The starting design was a 126-residue nanobody directed at a Rap1a immunity protein domain-containing protein from Pseudooceanicola.

Target sequence: MCLRYGICGALLTAALALPASAGSRVYAGDEAAALRCAAEFSYSAHVLSRQGLMSDHHRQVATKTTYYLLEHHVSGSFEDKLGAYEGVLAGMPLDDPDRVRASVLRMAECEKRFLQQRP

Starting nanobody: QVQLVESGGGLVQAGDSLRLSCAASGRTLSEYIMAWFRQAPGKEREFVAAISARGSRTYYADSVRGRFTISKDNAKNTVNLRMNSLKSEDTAIYYCAAGDELGGAYRDKENAYLYWGQGTQVTVSS

The predicted pose of the binder on its target:
Amino acid sequence: MCLRYGICGALLTAALALPASAGSRVYAGDEAAALRCAAEFSYSAHVLSRQGLMSDHHRQVATKTTYYLLEHHVSGSFEDKLGAYEGVLAGMPLDDPDRVRASVLRMAECEKRFLQQRP
Amino acid sequence: QVQLVESGGGLVQAGDSLRLSCAASGRTLSEYIMAWFRQAPGKEREFVAAISARGSRTYYADSVRGRFTISKDNAKNTVNLRMNSLKSEDTAIYYCAAGDELGGAYRDKENAYLYWGQGTQVTVSS
Repeated sequence: MCLRYGICGALLTAALALPASAGSRVYAGDEAAALRCAAEFSYSAHVLSRQGLMSDHHRQVATKTTYYLLEHHVSGSFEDKLGAYEGVLAGMPLDDPDRVRASVLRMAECEKRFLQQRP
Repeated sequence: QVQLVESGGGLVQAGDSLRLSCAASGRTLSEYIMAWFRQAPGKEREFVAAISARGSRTYYADSVRGRFTISKDNAKNTVNLRMNSLKSEDTAIYYCAAGDELGGAYRDKENAYLYWGQGTQVTVSS
């Protein structure tokens, strides 16, 4: 429970962070894993599209996968989910080739964990 | 496949207001995070403002916060930048850019944007 002004959901702004919506929320367990997975698909789609290595179709599939994870595997309001997702994504640098390769491996794990039983 | 065209630039006096517009064709702006960047002579291109794909979130560089307002007009498929209290340091070429709808975490990185306009000159004389 928030006890004083400035404690409730508000965070000190980092140089790269947005002012968070009032719905900033900390996730754990399967929900944190789903948030990381949503960010991995979005990160990979962003990097690969910029390099011309991803078709429009595959970019759209990655976007839909990100929304699926946020909708079905992360609880809370859309603002809560978006805030947490953007926080995870902000930690993924666009100019690090090792991070891109790691993201590919993590997407395979995400597929096994969350996506094989899609409705 | 998205074309962006800026308009509304010009020569103004310090303290004046100006409104830039960016018209998009090829795709609706509701699919993209949209941003304005600017480049002064001899300087690197810098982030000015961005608006989320749904239009519900806006972001500003510290140097323009409180003076500039970004907005979308979905009916006209345009994004606008209203610039109040202009200063000589606001002199630059202003560029409209469009990026991935989920790329809000990267909103201030020019390399996060896929499509760019040709730019419109804003000159603020003292």

All structures and outcomes here were computed, so a better or worse design means a better or worse predicted interface, with no experiment behind it. Numbering runs sequentially along each chain and follows no antibody scheme.

The nanobody met a largely helical surface, mostly through CDR3. In that loop, E101 rested against target T63, while L102 lay against target T66, Y67 and Y85 and made a backbone hydrogen bond to Y85. A105 sat against target E86, L89 and A90. Y106 contacted target H46, L89 and L94 and hydrogen-bonded to the backbone of L89 and M92. N111 and A112 made backbone hydrogen bonds to target R50 and H46, respectively, with N111 also leaning on R50. From CDR2, R54 touched target F78, and R57 lay against target L82 and formed a salt bridge with E86.

Each mutant was compared with its parent, the best design up to that point.

## Mutant 1: Y106→V and R107→K

The CDR3 mutations Y106→V and R107→K came out behind in the prediction. Y106 had supplied both a ring against target H46, L89 and L94 and hydrogen bonding to the target backbone, whereas R107 had no stable contact. The mutant could not be placed reliably. Valine has neither tyrosine's reach nor its hydroxyl, which made it the likelier cause, though the mutations were not separated.

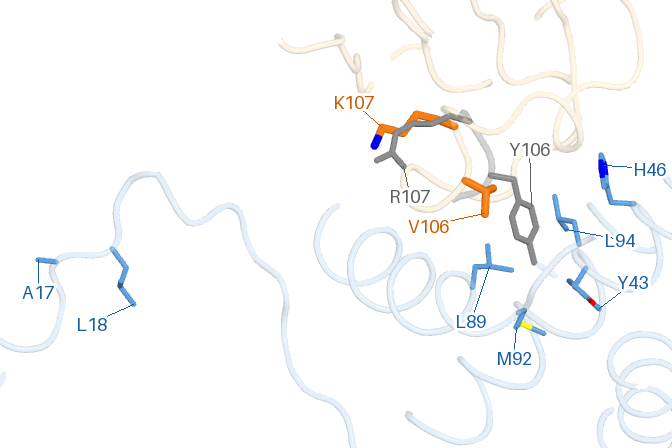
Y106→V and R107→K with target H46, L89, M92 and L94, showing old side chains in gray, new ones in orange and target residues in blue. Throughout, dashed lines are the polar contacts of just the one model drawn; the text counts only contacts that most of the models share.

## Mutant 2: A105→F and D108→M

With A105→F and D108→M in CDR3, the design ranked worse. The methyl group of A105 had sat against target E86, L89 and A90, and D108 had made no lasting contact. No dependable pose emerged for the mutant. A phenyl ring may have been too large for a spot so close to the target helix, but the methionine could also have contributed.

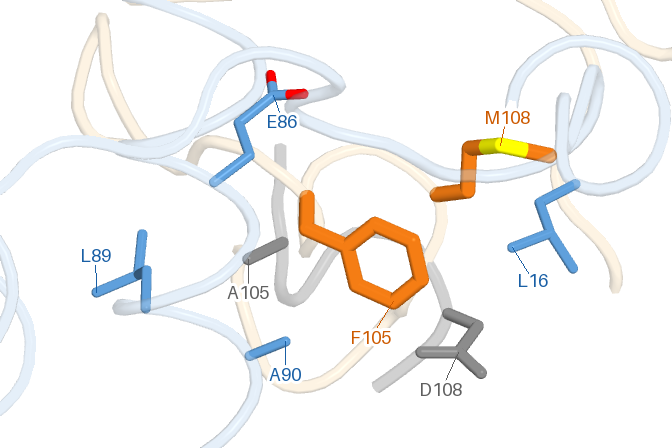
A105→F and D108→M with target E86, L89 and A90.

## Mutant 3: A112→G and L114→D

The predicted effect of A112→G and L114→D, late in CDR3, was positive. L114 had only grazed target R50, while D114 formed a salt bridge with target R59. G112 gave up the backbone hydrogen bond that alanine had made to target H46 and just brushed H46 and L94. A carboxylate plausibly suited this arginine-bearing patch better than leucine did, although the glycine may have helped by letting the loop adjust. Both mutations were carried forward in the new parent.

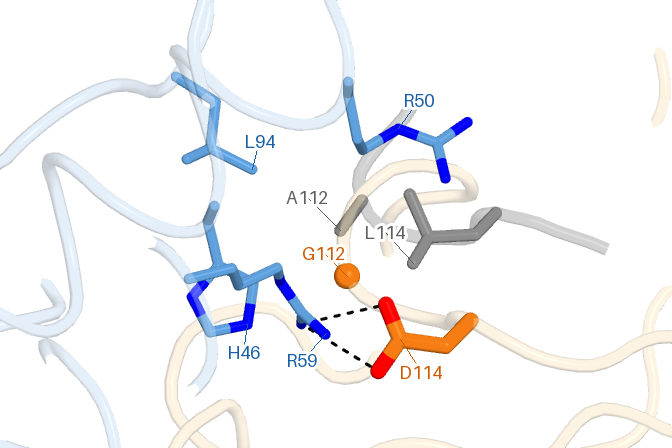
L114→D and A112→G with target H46, R50, R59 and L94.

## Mutant 4: A105→Y and Y113→V

Combining A105→Y with Y113→V, both in CDR3, put the design far behind in the prediction. In the parent, A105 still lay against target E86, L89 and A90, and Y113 made a backbone hydrogen bond to target R50. The mutant's placement was too uncertain to read contacts from. This second aromatic residue at 105 again suggested crowding, though replacing Y113 with a branched valine might also have disturbed the loop.

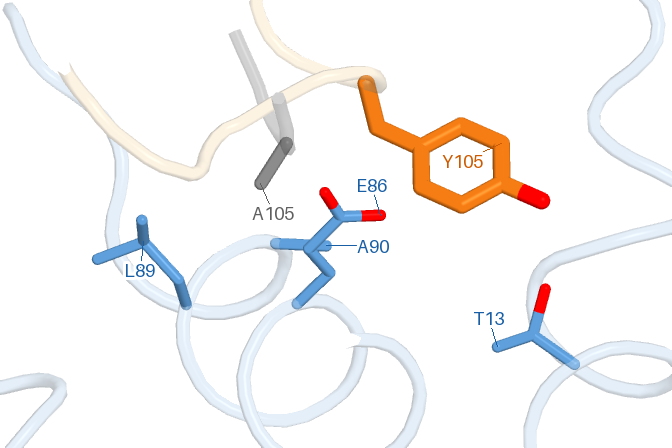
A105→Y with target E86, L89 and A90, with the mutant laid onto the parent's pose.

## Mutant 5: A105→V

On its own, A105→V ranked worse. Valine touched the same target residues as alanine, E86, L89 and A90, but contacts shifted elsewhere. Binder K109 gained a contact with target L94, while in CDR2, R54 left target F78 and R57 lost its salt bridges to target E79 and E86. Even a modest increase in bulk seemed enough to shift the nanobody and pull CDR2 away. That reading also fitted the results with phenylalanine and tyrosine, and the parent kept its alanine.

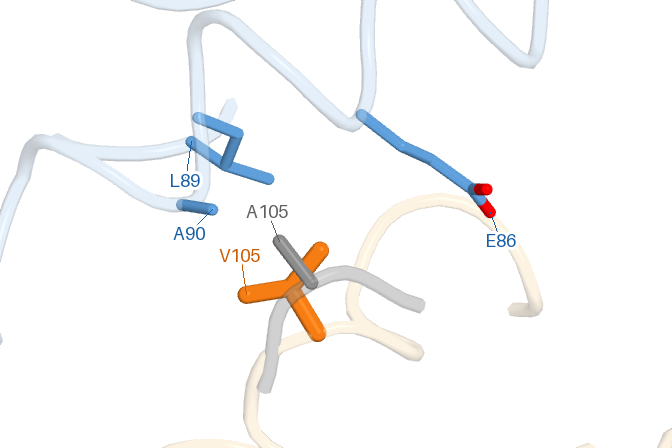
A105→V with target E86, L89 and A90.

## Mutant 6: S56→P and L102→I

For S56→P in CDR2 together with L102→I in CDR3, the predicted effect was negative. I102 kept the backbone hydrogen bond to target Y85 and the contact with Y67, but it traded packing against target T66 and Y85 for S42 and T63. P56 lost the faint touch that serine had on target E79. Isoleucine branches closer to the backbone than leucine and may have fitted less well between the target's tyrosines. Proline could equally have strained CDR2, so the cause stayed open.

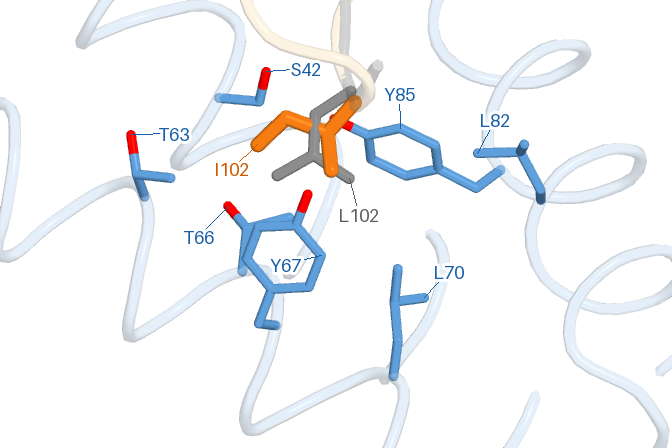
L102→I with target S42, T63, T66, Y67 and Y85.

## Mutant 7: D100→P and D114→A

The CDR3 pair D100→P and D114→A ranked far worse. D100 had only skimmed target T63 and Y67, whereas D114 had held the salt bridge to target R59. The prediction no longer settled on a trustworthy pose. Alanine could not pair with arginine, and proline restricted the backbone near the start of the loop. Either change might have accounted for the drop.

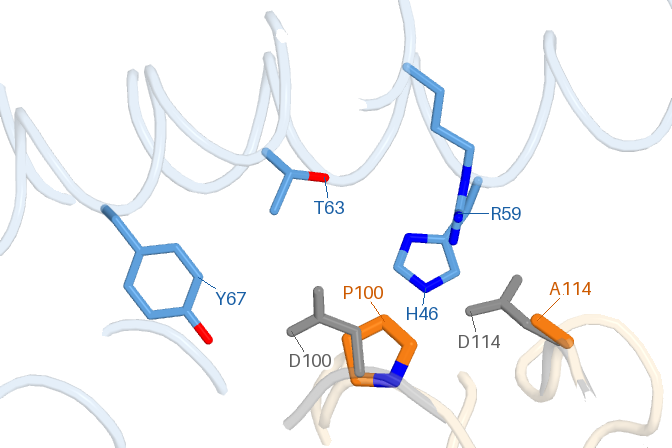
D100→P and D114→A with target R59, T63 and Y67, with the mutant laid onto the parent's pose.

## Mutant 8: G103→L

The single CDR3 mutation G103→L came out far ahead in the prediction. Glycine had made only glancing contact with target H46, while leucine nestled against both S42 and H46. Binder R57 lost its salt bridge to target E86, and binder Y106 no longer lay against H46. The large gain despite those losses suggested that leucine filled space that glycine had left empty, and it may also have steadied the loop. This mutant became the parent.

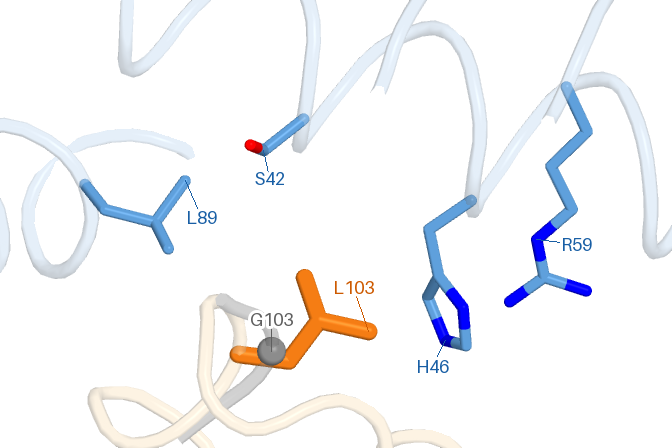
G103→L with target S42, H46, R59 and L89.

## Mutant 9: A53→V

A53→V in CDR2 left the ranking about the same. Neither alanine nor valine had a steady hold on the target. Elsewhere, binder R107 gained a salt bridge to target E86, but that brought no clear predicted benefit, and the parent was retained.

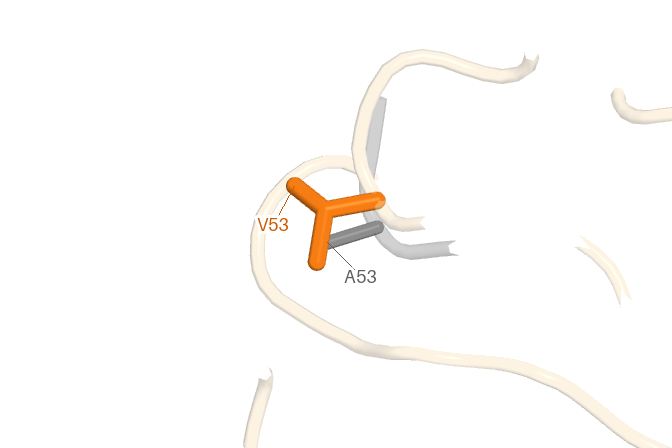
A53→V, with no target residue close enough to be drawn.

## Mutant 10: A53→V and G99→Q

When A53→V was paired with G99→Q at the start of CDR3, the design ranked better. Neither position made a persistent target contact before or after. The salt bridge from binder R107 to target E86 appeared again, while binder E101 lost a hydrogen bond to target Y67 and L103 lost its contact with target S42.

The contacts did not explain the gain. Since A53→V alone had been neutral, the comparison pointed to glutamine, acting either alone or with the valine, perhaps by limiting the loop's flexibility. Both mutations passed into the next parent.

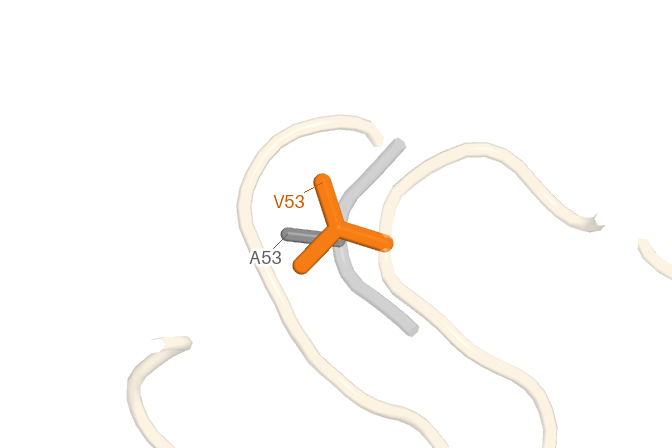
A53→V, shown without target residues because none lay near enough.

## Mutant 11: L29→I

The predicted effect of L29→I in CDR1 was negligible. Position 29 had no regular contact with the target as either residue, so exchanging one hydrophobic isomer for another apparently made little difference to the interface. The mutation was not kept.

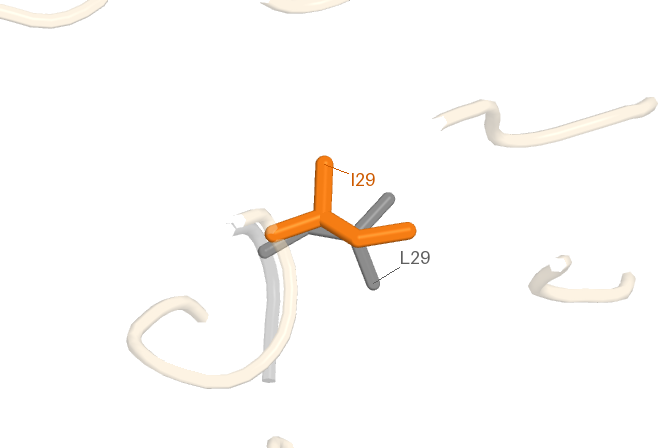
L29→I, with no target residue within drawing range.

## Mutant 12: L29→I and N111→D

L29→I combined with the CDR3 mutation N111→D came out level with the parent. I29 again stayed clear of the target. N111 had made a backbone hydrogen bond to target H46 and rested against L94. D111 kept that bond and added a backbone hydrogen bond and a salt bridge to target R50, but lost the L94 contact. The new charge pair may have been offset by the lost packing and the cost of removing water from charged groups. The parent stood.

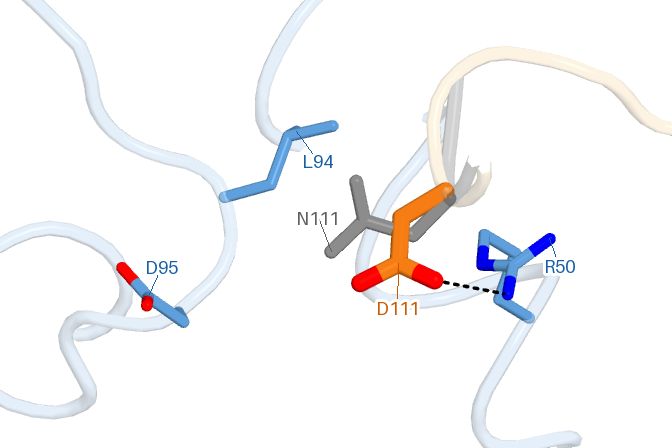
N111→D with target R50, L94 and D95.

## Mutant 13: D100→E and D108→Y

With D100→E and D108→Y in CDR3, the ranking hardly moved. Neither position engaged the target consistently in the parent or the mutant, which probably explained why even an aromatic residue was tolerated at 108. Binder D114 gained a salt bridge to target R50 without a clear predicted advantage, and neither mutation was adopted.

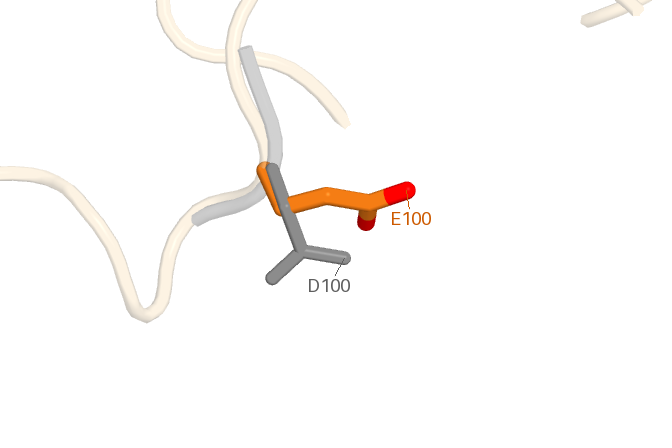
D100→E, with no target residue near enough to show.

## Mutant 14: A105→V and Y106→M

The neighboring CDR3 mutations A105→V and Y106→M had a strongly negative predicted effect. In the parent, A105 lay against target E86, L89 and A90, and Y106 against target L89 and L94, with hydrogen bonds to the backbone of L89 and M92. The mutant had no reliable docking position. Valine at 105 had already been unfavorable in an earlier parent, and methionine, though hydrophobic, could not replace tyrosine's hydroxyl. Both probably contributed, in unknown proportions.

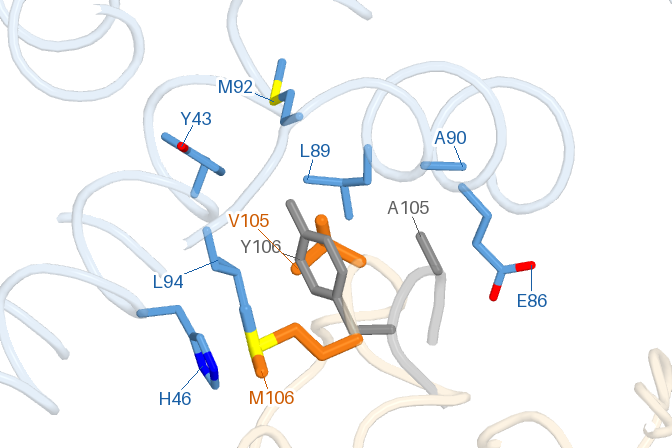
Y106→M and A105→V with target E86, L89, A90, M92 and L94.

## Mutant 15: D100→E and L103→G

Making D100→E and L103→G together in CDR3 left the design far behind in the prediction. D100 had no firm target contact, but L103 had rested against target H46, and the mutant's pose could not be established. D100→E had been tolerated alongside D108→Y, and introducing L103 had produced a large gain, so removing the leucine was the probable cause.

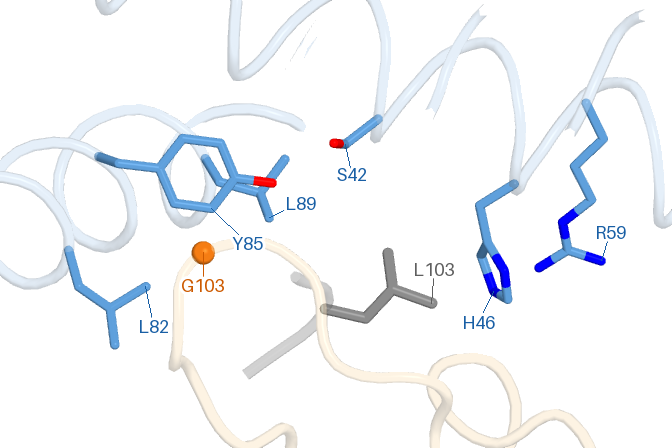
L103→G with target S42, H46 and L89, with the mutant laid onto the parent's pose.

## Mutant 16: D100→E

D100→E alone ranked about the same as the parent. Glutamate, like aspartate, made no sustained target contact, and the salt bridge between binder D114 and target R50 reappeared. The mutation was not carried forward, but its neutrality strengthened the case that losing L103 had caused the previous drop.

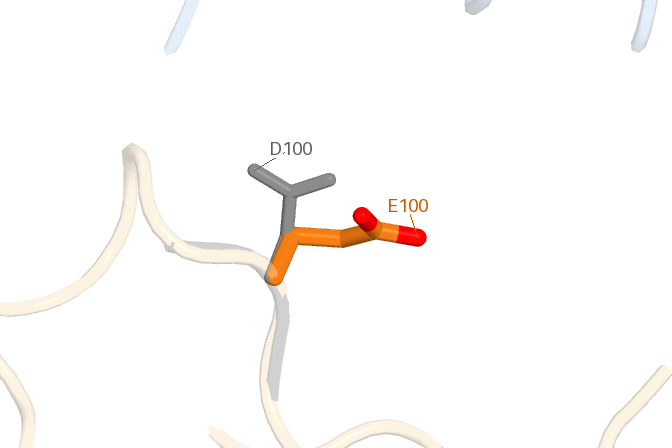
D100→E as a single mutation, with no target residue close enough to appear.

## The final design

The best design overall was mutant 10, which carried A53→V, G99→Q, G103→L, A112→G and L114→D. It ranked far better than the start, and its interface was predicted with confidence.

Final nanobody: QVQLVESGGGLVQAGDSLRLSCAASGRTLSEYIMAWFRQAPGKEREFVAAISVRGSRTYYADSVRGRFTISKDNAKNTVNLRMNSLKSEDTAIYYCAAQDELLGAYRDKENGYDYWGQGTQVTVSS

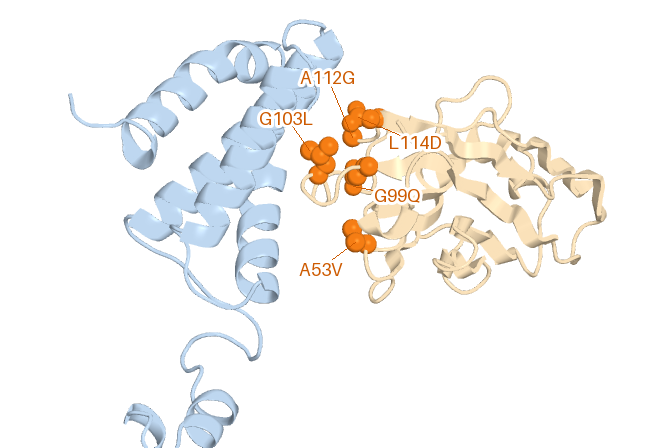
The whole final complex, with the target in pale blue, the binder in pale orange and the side chains that differ from the start as orange spheres.

## What the predictions favored

The predictions favored a closely fitting, largely hydrophobic stretch of CDR3. The clearest evidence, from single mutations, supported leucine over glycine at 103, against target H46, and a small alanine at 105, against target E86, L89 and A90. Leucine at 102 suited target T66, Y67 and Y85. Tyrosine at 106 combined packing against target L89 and L94 with hydrogen bonds to the L89 and M92 backbone. Replacements at 102 and 106 were tested only in pairs, so those preferences were less certain.

Polar contacts surrounded this core. Binder D114 paired with target R59, binder R57 with target E79, and binder R107 with target E86, while binder N111 made a backbone hydrogen bond to target H46 and touched L94. Additional salt bridges to target R50 or E86 did not by themselves improve the ranking. Glutamine at 99 appeared helpful without touching the target, and conservative changes at 29, 53 and 100 mattered little alone.

The predictions argued most directly against enlarging A105 or returning L103 to glycine. They also gave reason to avoid replacing Y106 or L102, removing the acid at 114, or putting proline at 56 or 100, although each of those changes was seen only alongside another.